Target, a deazaflavin-dependent oxidoreductase (nitroreductase family) from the Terrabacteria group: MSDEVATALAQDRVIDITTVGRRTGEPRRIEIWFHRVDGRYYISGTPGRPRDWYANLVAHPEFTFHLKESATADLPATARPVTDPVEREKVLAGLLAPLSEFTSKPGQELEVWVANSPLVEVTFGSRAR

Starting design, an 87-residue minibinder: SRRLRRQLREVMDRVAERYEEKFEERSERDEEGRDEANERLFEEMEREMREEARRFIERQPRFSGREKRELYREAEQSISMYRNLLN

Co-folded model of the target and the binder:
């Protein structure tokens, strides 16, 4: 991992991801935030609505994570859905705390996100050897 | 000021609430064209958020240029958050 990539993973927020469409098999590229919680990486979204990117990752967990802010790089990545409620609560509490700087919505309660938000942990590919 | 920043965030939150319903409707109708349609909705939401932020900020006649710049910066941060958490 280059120094530029390591720096971007530590400080960037806006990325693209390319997932495999679960119905078509075609690449699907969207812009999204990623989040850092306790040295691990996550992608999530507001609760209550299904997401194609999440369903695609459940069906095909290998995807491309595209850095585009402080560095430009295409990183092989794997998504692990976070489904255990205890793990979800710990991760989402850490994910939501910094967001109070951006929104005053009372409806961003932790319990609603724990119950209903999409959440995956992102790990970056290395060859298993 | 802390109060004005909160009020600005509330303006942004209200726009986002209106668009959440539109995203929900599209998620149920057309999966194959959804990414393209959502992009247009995000652009529309962002445009509306910027317009409402400008209206809010420019109605504050006592603000210094520095105070206005800070509020516009905060509006852009909220817009980026909503764009990327609603996606």
């Amino acid at each position: 991992m280059s120094d530029e990539v390591a720096t971007a993973l530590a400080q960037d927020r806006v990325i693209d991801i390319t997932t495999v469409g679960r119905r078509t098999g075609e690449p699907r590229r969207i812009e999204i935030w990623f989040h850092r919680v306790d040295g691990r990486y996550y992608i999530s979204g507001t609760p209550g609505r299904p997401r194609d990117w999440y369903a695609n990752l459940v069906a095909h967990p290998e995807f491309t994570f595209h850095l585009k802010e402080s560095a430009t790089a295409d990183l092989p990545a794997t998504a692990r859905p976070v489904t255990d409620p205890v793990e979800r609560e710990k991760v989402l509490a850490g994910l939501l705390a910094p967001l109070s700087e951006f929104t005053s919505k009372p409806g961003q309660e932790l319990e609603v996100w724990v119950a209903n938000s999409p959440l995956v942990e992102v790990t970056f590919g290395s060859r298993a050897r | 000021s802390r109060r004005l920043r909160r009020q600005l965030r509330e303006v942004m939150d209200r726009v986002a609430e209106r668009y959440e319903e539109k995203f929900e409707e599209r998620s149920e109708r057309d999966e194959e064209g959804r990414d393209e349609a959502n992009e247009r909705l995000f652009e529309e939401m962002e445009r509306e958020m910027r317009e409402e932020a400008r209206r809010f900020i420019e109605r504050q006649p006592r603000f210094s240029g520095r105070e206005k710049r800070e509020l516009y910066r905060e509006a852009e941060q909220s817009i980026s958050m909503y764009r990327n958490l609603l996606n």

The target site comprised strand residues Glu31 to Trp33, a stretch from Thr46 to Trp53, and Leu99 to Lys105 with nearby Trp113. Binder helix 3 made most of the contacts, supported by helices 1 and 2. All structures and effects came from computation, not from experiment. Each variant carried binder mutations and was compared with the current lead, initially the starting design.

In p.Asp35Asn/p.Leu85Tyr, the original helix 2 aspartate lay near target Asp52, and the helix 3 leucine rested against target Trp113. The modelled interaction got weaker. Tyr85 reached target Trp33, His35, Leu99 and Phe102, but helix 1 lost contacts, suggesting that the larger ring disturbed the fit.

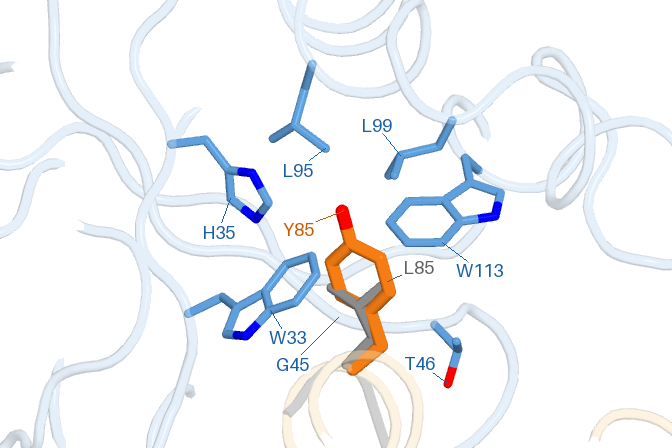
Binder p.Leu85Tyr (old side chain gray, new orange) with target Trp33, His35 and Trp113 (blue). The close-ups each come from a single predicted structure, whose polar contacts are dashed; the text follows the consensus of the predictions, so the two can differ.

The helix 3 variant p.Asn84Ile/p.Leu86Phe replaced an asparagine hydrogen-bonded to target Glu31 and the Ile32 backbone, and a leucine touching target Thr46. It was predicted to bind far worse. The binder shifted, and Ile84 kept some packing but neither hydrogen bond, a likely cost of a nonpolar side chain facing this strand.

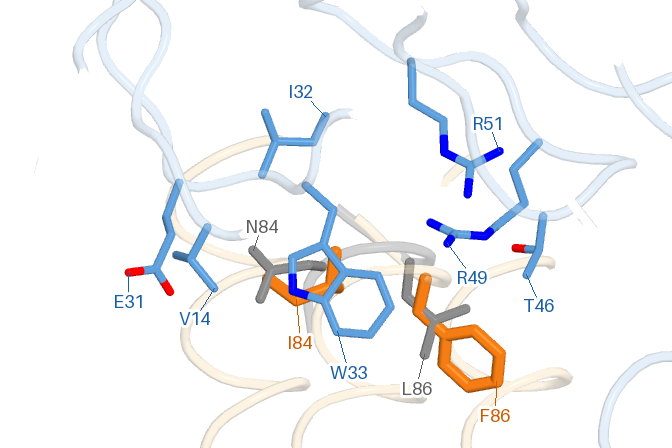
Binder p.Asn84Ile/p.Leu86Phe with target Glu31, Ile32, Trp33 and Thr46.

Binder Ser80 and Tyr82, hydrogen-bonded from helix 3 to target Trp33 and Thr103 respectively, were changed in p.Ser80Tyr/p.Tyr82Gln. The pair was predicted to impair binding. Gln82 preserved its bond, whereas Tyr80 traded its own for packing against target Val14 and Glu31, possibly because the ring could not fit where serine had.

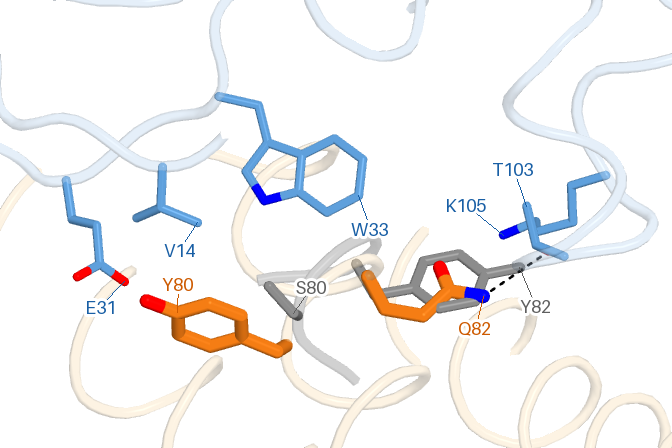
Binder p.Ser80Tyr/p.Tyr82Gln with target Val14, Trp33 and Thr103.

The variant p.Arg6Lys/p.Arg83Ala altered arginines in helices 1 and 3 that only grazed target Ser104 and Glu31, respectively. Predicted binding was worse. Lys6 stayed marginal, Ala83 made no stable contact, and binder Glu31 lost its salt bridge to target Arg22. The local contacts did not explain the decline.

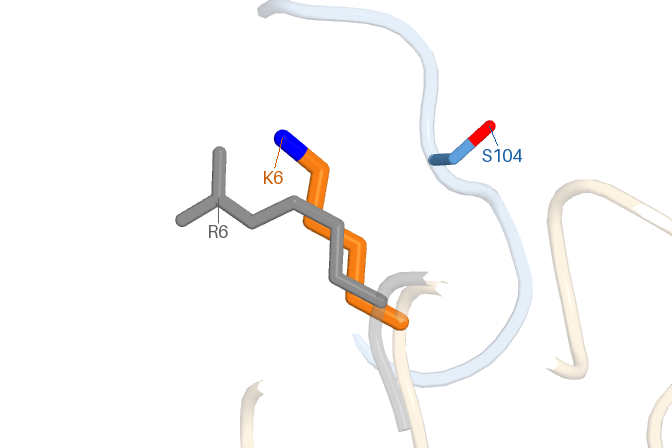
Binder p.Arg6Lys beside target Ser104.

In p.Tyr82Gln/p.Leu86Thr, the tyrosine bonded to target Thr103 was replaced along with the leucine against target Thr46. The modelled interaction was essentially unchanged, and the current lead was kept. Both contacts disappeared, but Thr86 bonded through its backbone to target Arg49 and Arg51, suggesting that neither original side chain was essential.

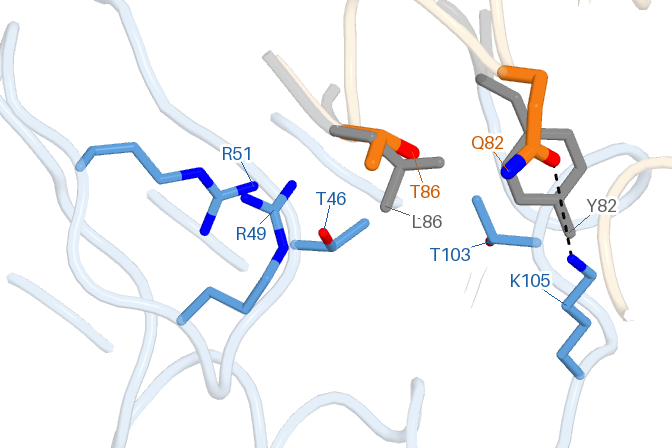
Binder p.Tyr82Gln/p.Leu86Thr with target Arg49, Arg51, Thr103 and Lys105.

Next, p.Arg9Leu/p.Tyr82His changed a helix 1 arginine lying against target Phe102 and Thr103, together with the same tyrosine. This variant was predicted to bind better and became the current lead. Leu9 covered target Phe102 through Ser104, while His82 only brushed Phe102. Binder Arg5 and Asp13 gained hydrogen bonds to the target's Glu101 backbone and Ser104, respectively. A compact hydrophobic side chain may have seated helix 1 better, although neither mutation was tested alone.

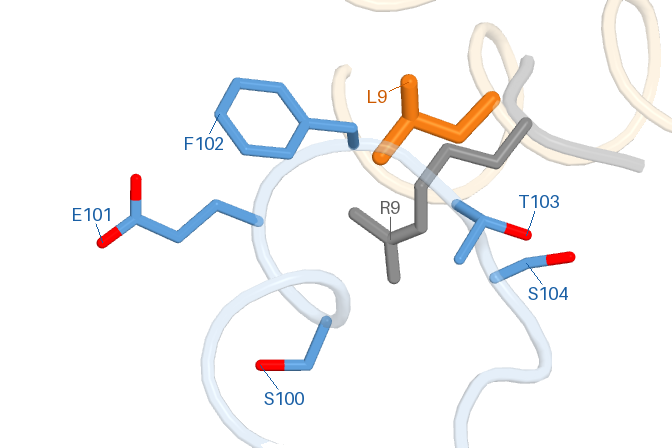
Binder p.Arg9Leu with target Phe102, Thr103 and Ser104.

The variant p.Phe23Met/p.Asn87Gln exchanged a helix 1 ring touching target Arg49 and the terminal asparagine, which bonded to target Arg51, Trp53 and the Glu31 backbone. Predicted binding stayed about level, and neither mutation was retained. Met23 and Gln87 preserved those contacts, which probably explained the tolerance, and Gln87 added packing against target Ile30 and Ile32.

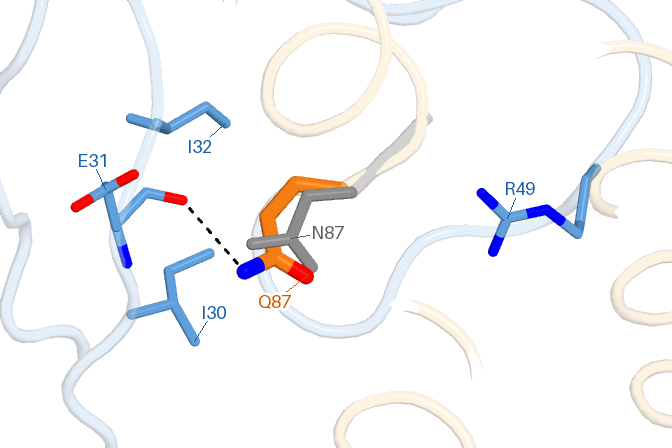
Binder p.Asn87Gln with target Ile30, Glu31 and Ile32.

With p.Asn84Lys/p.Leu86Trp, the mutations fell on the strand-bonding asparagine and a leucine whose backbone engaged target Arg49 and Arg51. The modelled interaction got much weaker. Trp86 kept the backbone bonds, and Lys84 formed a salt bridge with target Glu31 but no bond to the Ile32 backbone. Charge pairing may have been a poor substitute for asparagine's hydrogen-bond geometry.

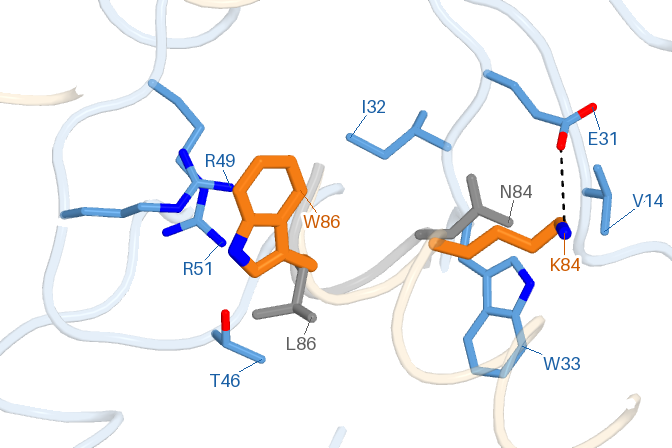
Binder p.Asn84Lys/p.Leu86Trp with target Glu31, Ile32 and Arg49.

Binder Leu9, lying along target Phe102 to Ser104, and the backbone-bonded Leu86 were mutated in p.Leu9Val/p.Leu86Tyr. The variant was predicted to bind worse. Val9 touched the same residues, and Tyr86 added contact with target Thr46, so the contacts offered no clear cause.

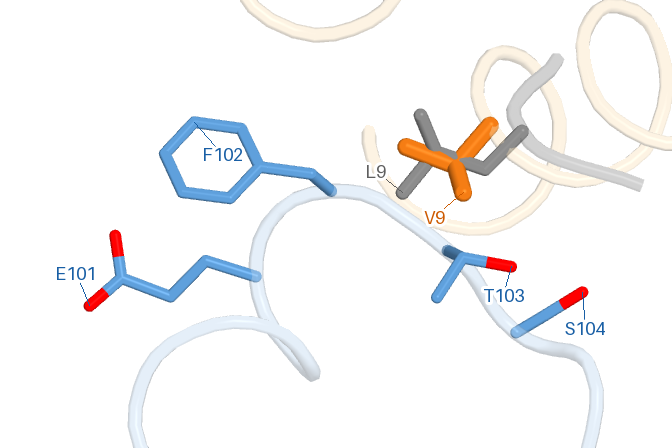
Binder p.Leu9Val with target Phe102, Thr103 and Ser104.

In p.Ser80Tyr/p.Met81Leu, the serine had bonded to target Trp33, and the adjacent methionine had nestled among target Trp33, Leu99, Phe102 and Thr103. These mutations were predicted to impair binding severely. Tyr80 lost the hydrogen bond, Leu81 fell short of Thr103, and binder Ser78 released the target Phe102 backbone. Added bulk and a shorter, branched neighbor could both have unsettled helix 3.

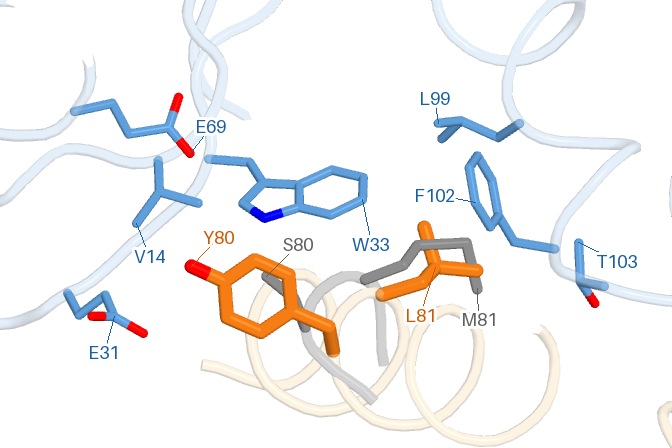
Binder p.Ser80Tyr/p.Met81Leu with target Trp33, Leu99 and Phe102.

The helix 1 variant p.Asp13Pro/p.Phe23Leu replaced an aspartate hydrogen-bonded to target Thr103 and Ser104, and the ring against target Arg49. The modelled interaction got stronger, making this the current lead. Pro13 rested on target Lys105, and both Leu23 and binder Glu24 touched Arg49. The binder's Leu9 backbone now bonded to Ser104, and its Glu31 paired with target Arg23. Proline usually strains a helix but may have adjusted this one favorably; its effect was not separated from that of Leu23.

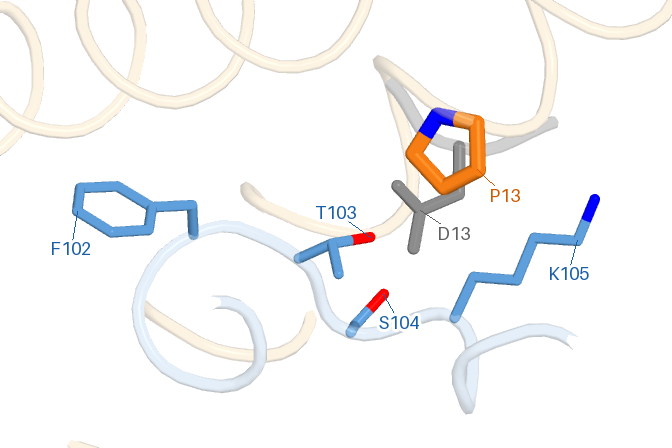
Binder p.Asp13Pro with target Thr103, Ser104 and Lys105.

The mutations p.Glu31Gln/p.Leu86Arg affected a binder loop glutamate paired with target Arg23 and Arg28, and the leucine bonded to target Arg49 and Arg51. Predicted binding declined. Gln31 formed neither salt bridge, and Arg86 lost the Arg51 bond. A more positive binder probably suited this arginine-rich surface less well.

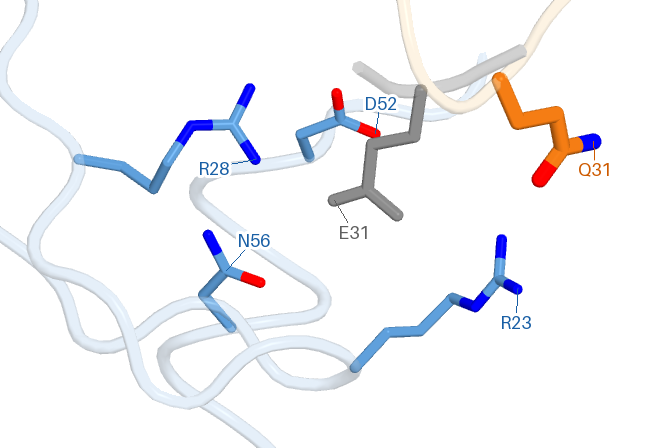
Binder p.Glu31Gln with target Arg23, Arg28 and Asp52.

In the current lead, Ser80 and His82 hydrogen-bonded to target Trp33 and Thr103, respectively. Replacing them in p.Ser80Glu/p.His82Gln weakened the modelled interaction. Glu80 kept its bond but approached target Glu69, while Gln82 scarcely reached Thr103. Either charge repulsion or the missing bond could have been responsible.

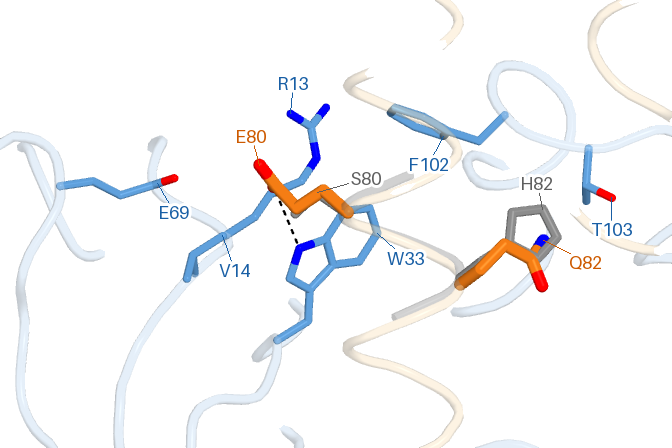
Binder p.Ser80Glu/p.His82Gln with target Trp33, Glu69 and Thr103.

The variant p.Glu24Arg/p.Leu85Gln changed a helix 1 glutamate against target Arg49 and the leucine against target Trp113. It was predicted to bind worse. Arg24 made only glancing contact, whereas Gln85 retained the backbone bonds and Trp113 packing. Plausible costs were a positive charge beside Arg49 and a polar amide in hydrophobic surroundings.

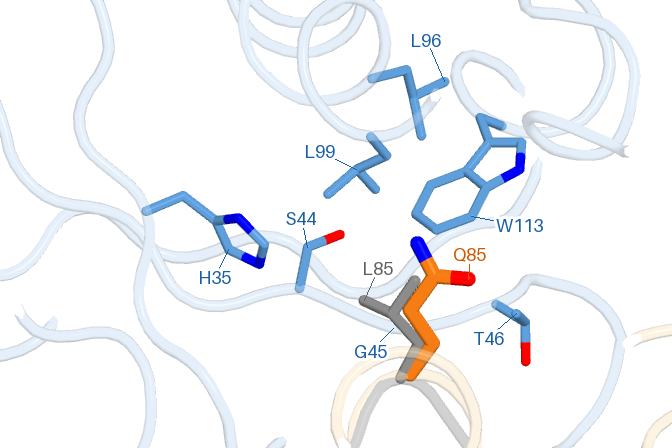
Binder p.Leu85Gln with target Thr46, Leu99 and Trp113.

In p.Arg6Glu/p.Asn87Gln, both original side chains bonded to the target backbone, the arginine now at Thr103 and Ser104 and the asparagine at Glu31. The pair was predicted to impair binding. Glu6 had no lasting contact, and although Gln87 kept its bonds, binder Asn84 lost its bond to target Ile32. Because Gln87 had been tolerated earlier, the change at position 6 was the likelier cause.

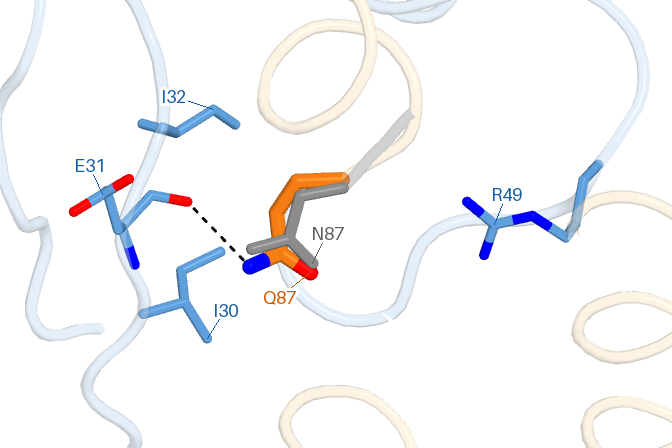
Binder p.Asn87Gln with target Ile30, Glu31, Ile32 and Arg49.

Isoleucine replaced both the leucine against target Phe102 and Thr103 and the asparagine bonded to target Glu31 and Ile32 in p.Leu9Ile/p.Asn84Ile. A far weaker modelled interaction resulted. The binder moved, Ile9 merely skimmed target Glu101, and Ile84 packed without hydrogen bonding. This again implicated the Asn84 amide, though β-branching at position 9 may have contributed.

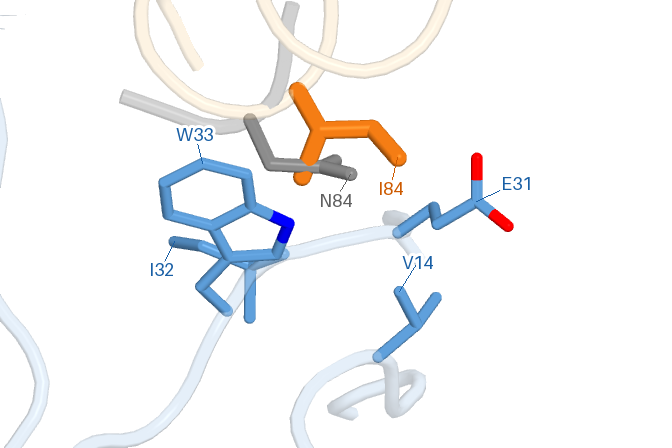
Binder p.Asn84Ile with target Val14, Glu31, Ile32 and Trp33.

The variant p.Glu10Leu/p.Arg83Lys altered a helix 1 glutamate that grazed target Ser104 and an arginine that now lay against target Glu31 in a salt bridge. Binding was predicted to be worse. Leu10 contacted Ser104, and Lys83 kept the bridge without the packing. Binder Leu9 and Pro13 also lost contacts, so the new leucine may have displaced its neighbors.

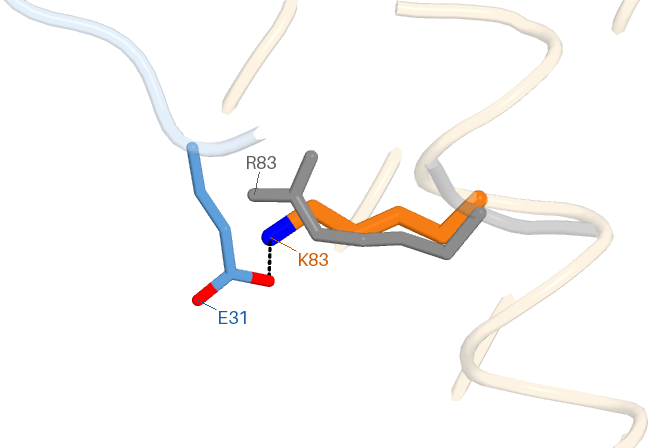
Binder p.Arg83Lys beside target Glu31.

In p.Glu31Ile/p.Leu86Glu, the glutamate bridging target Arg23 and Arg28 was changed with the leucine bonded to target Arg49 and Arg51. The modelled interaction weakened greatly. Ile31 made only faint contacts, while Glu86 gained a salt bridge to Arg49 but lost the Arg51 bond. The new charge pair apparently could not offset these losses.

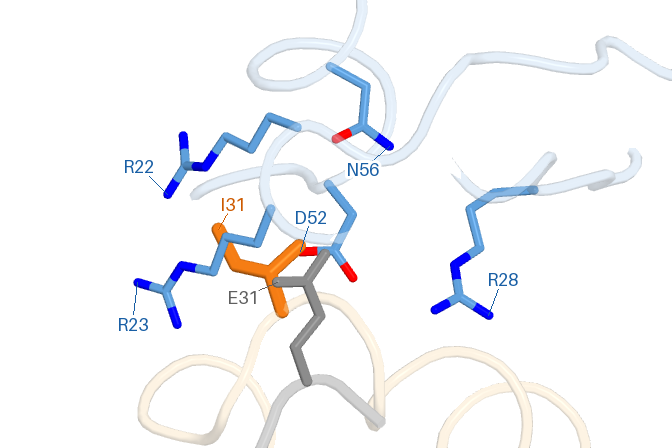
Binder p.Glu31Ile with target Arg22, Arg23, Arg28 and Asp52.

Both helix 1 residues changed in p.Pro13Gln/p.Glu17Ile had engaged target Lys105, by packing and by a salt bridge respectively. The variant was predicted to bind worse. Gln13 still touched Lys105, but Ile17 had no stable partner, and binder Leu9 lost contact with target Thr103 and Ser104. Loss of the charge pair or of a proline-dependent helix shape could have accounted for this.

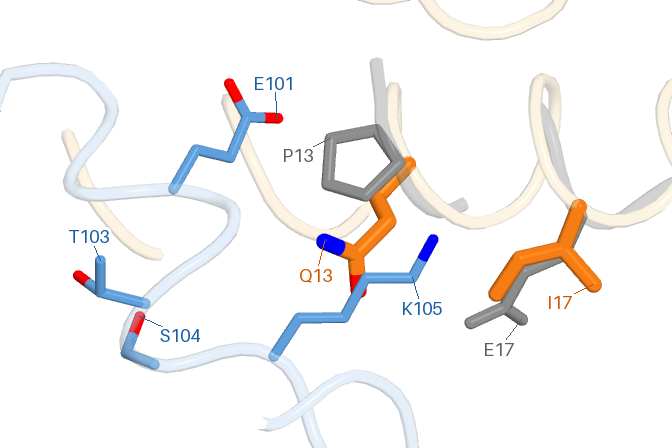
Binder p.Pro13Gln/p.Glu17Ile with target Thr103, Ser104 and Lys105.

The best design overall carried p.Arg9Leu/p.Asp13Pro/p.Phe23Leu/p.Tyr82His and was predicted to bind far better than the starting design.

Its sequence was: SRRLRRQLLEVMPRVAERYEEKLEERSERDEEGRDEANERLFEEMEREMREEARRFIERQPRFSGREKRELYREAEQSISMHRNLLN

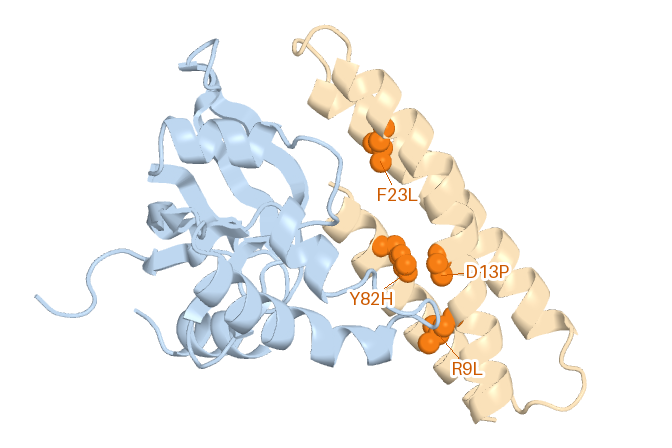
The whole complex, with the target pale blue, the binder pale orange and side chains differing from the start as orange spheres.

Because mutations came in pairs, preferences at single positions remained inferences. On binder helix 3, the predictions favored a small hydrogen-bonding Ser80 at target Trp33, a flexible hydrophobic Met81 between target Trp33 and Phe102, an Asn84 amide bonded to the target strand, and an aliphatic Leu85 against target Trp113. Binder positions 82, 86 and 87 accepted some substitutions, with the last two working largely through their backbones.

Elsewhere on the binder, the predictions favored Arg6, Leu9, Pro13 and an acidic Glu17 along target Phe102 to Lys105, a hydrophobic residue 23 against target Arg49, and an acidic Glu31 facing target Arg23 and Arg28. They disfavored variants that replaced binder Asn84, removed the charge at 31, enlarged residue 80, put a β-branched side chain at 9, or placed tyrosine or glutamine at 85. Extra packing generally did not compensate for lost hydrogen bonds and salt bridges in these models.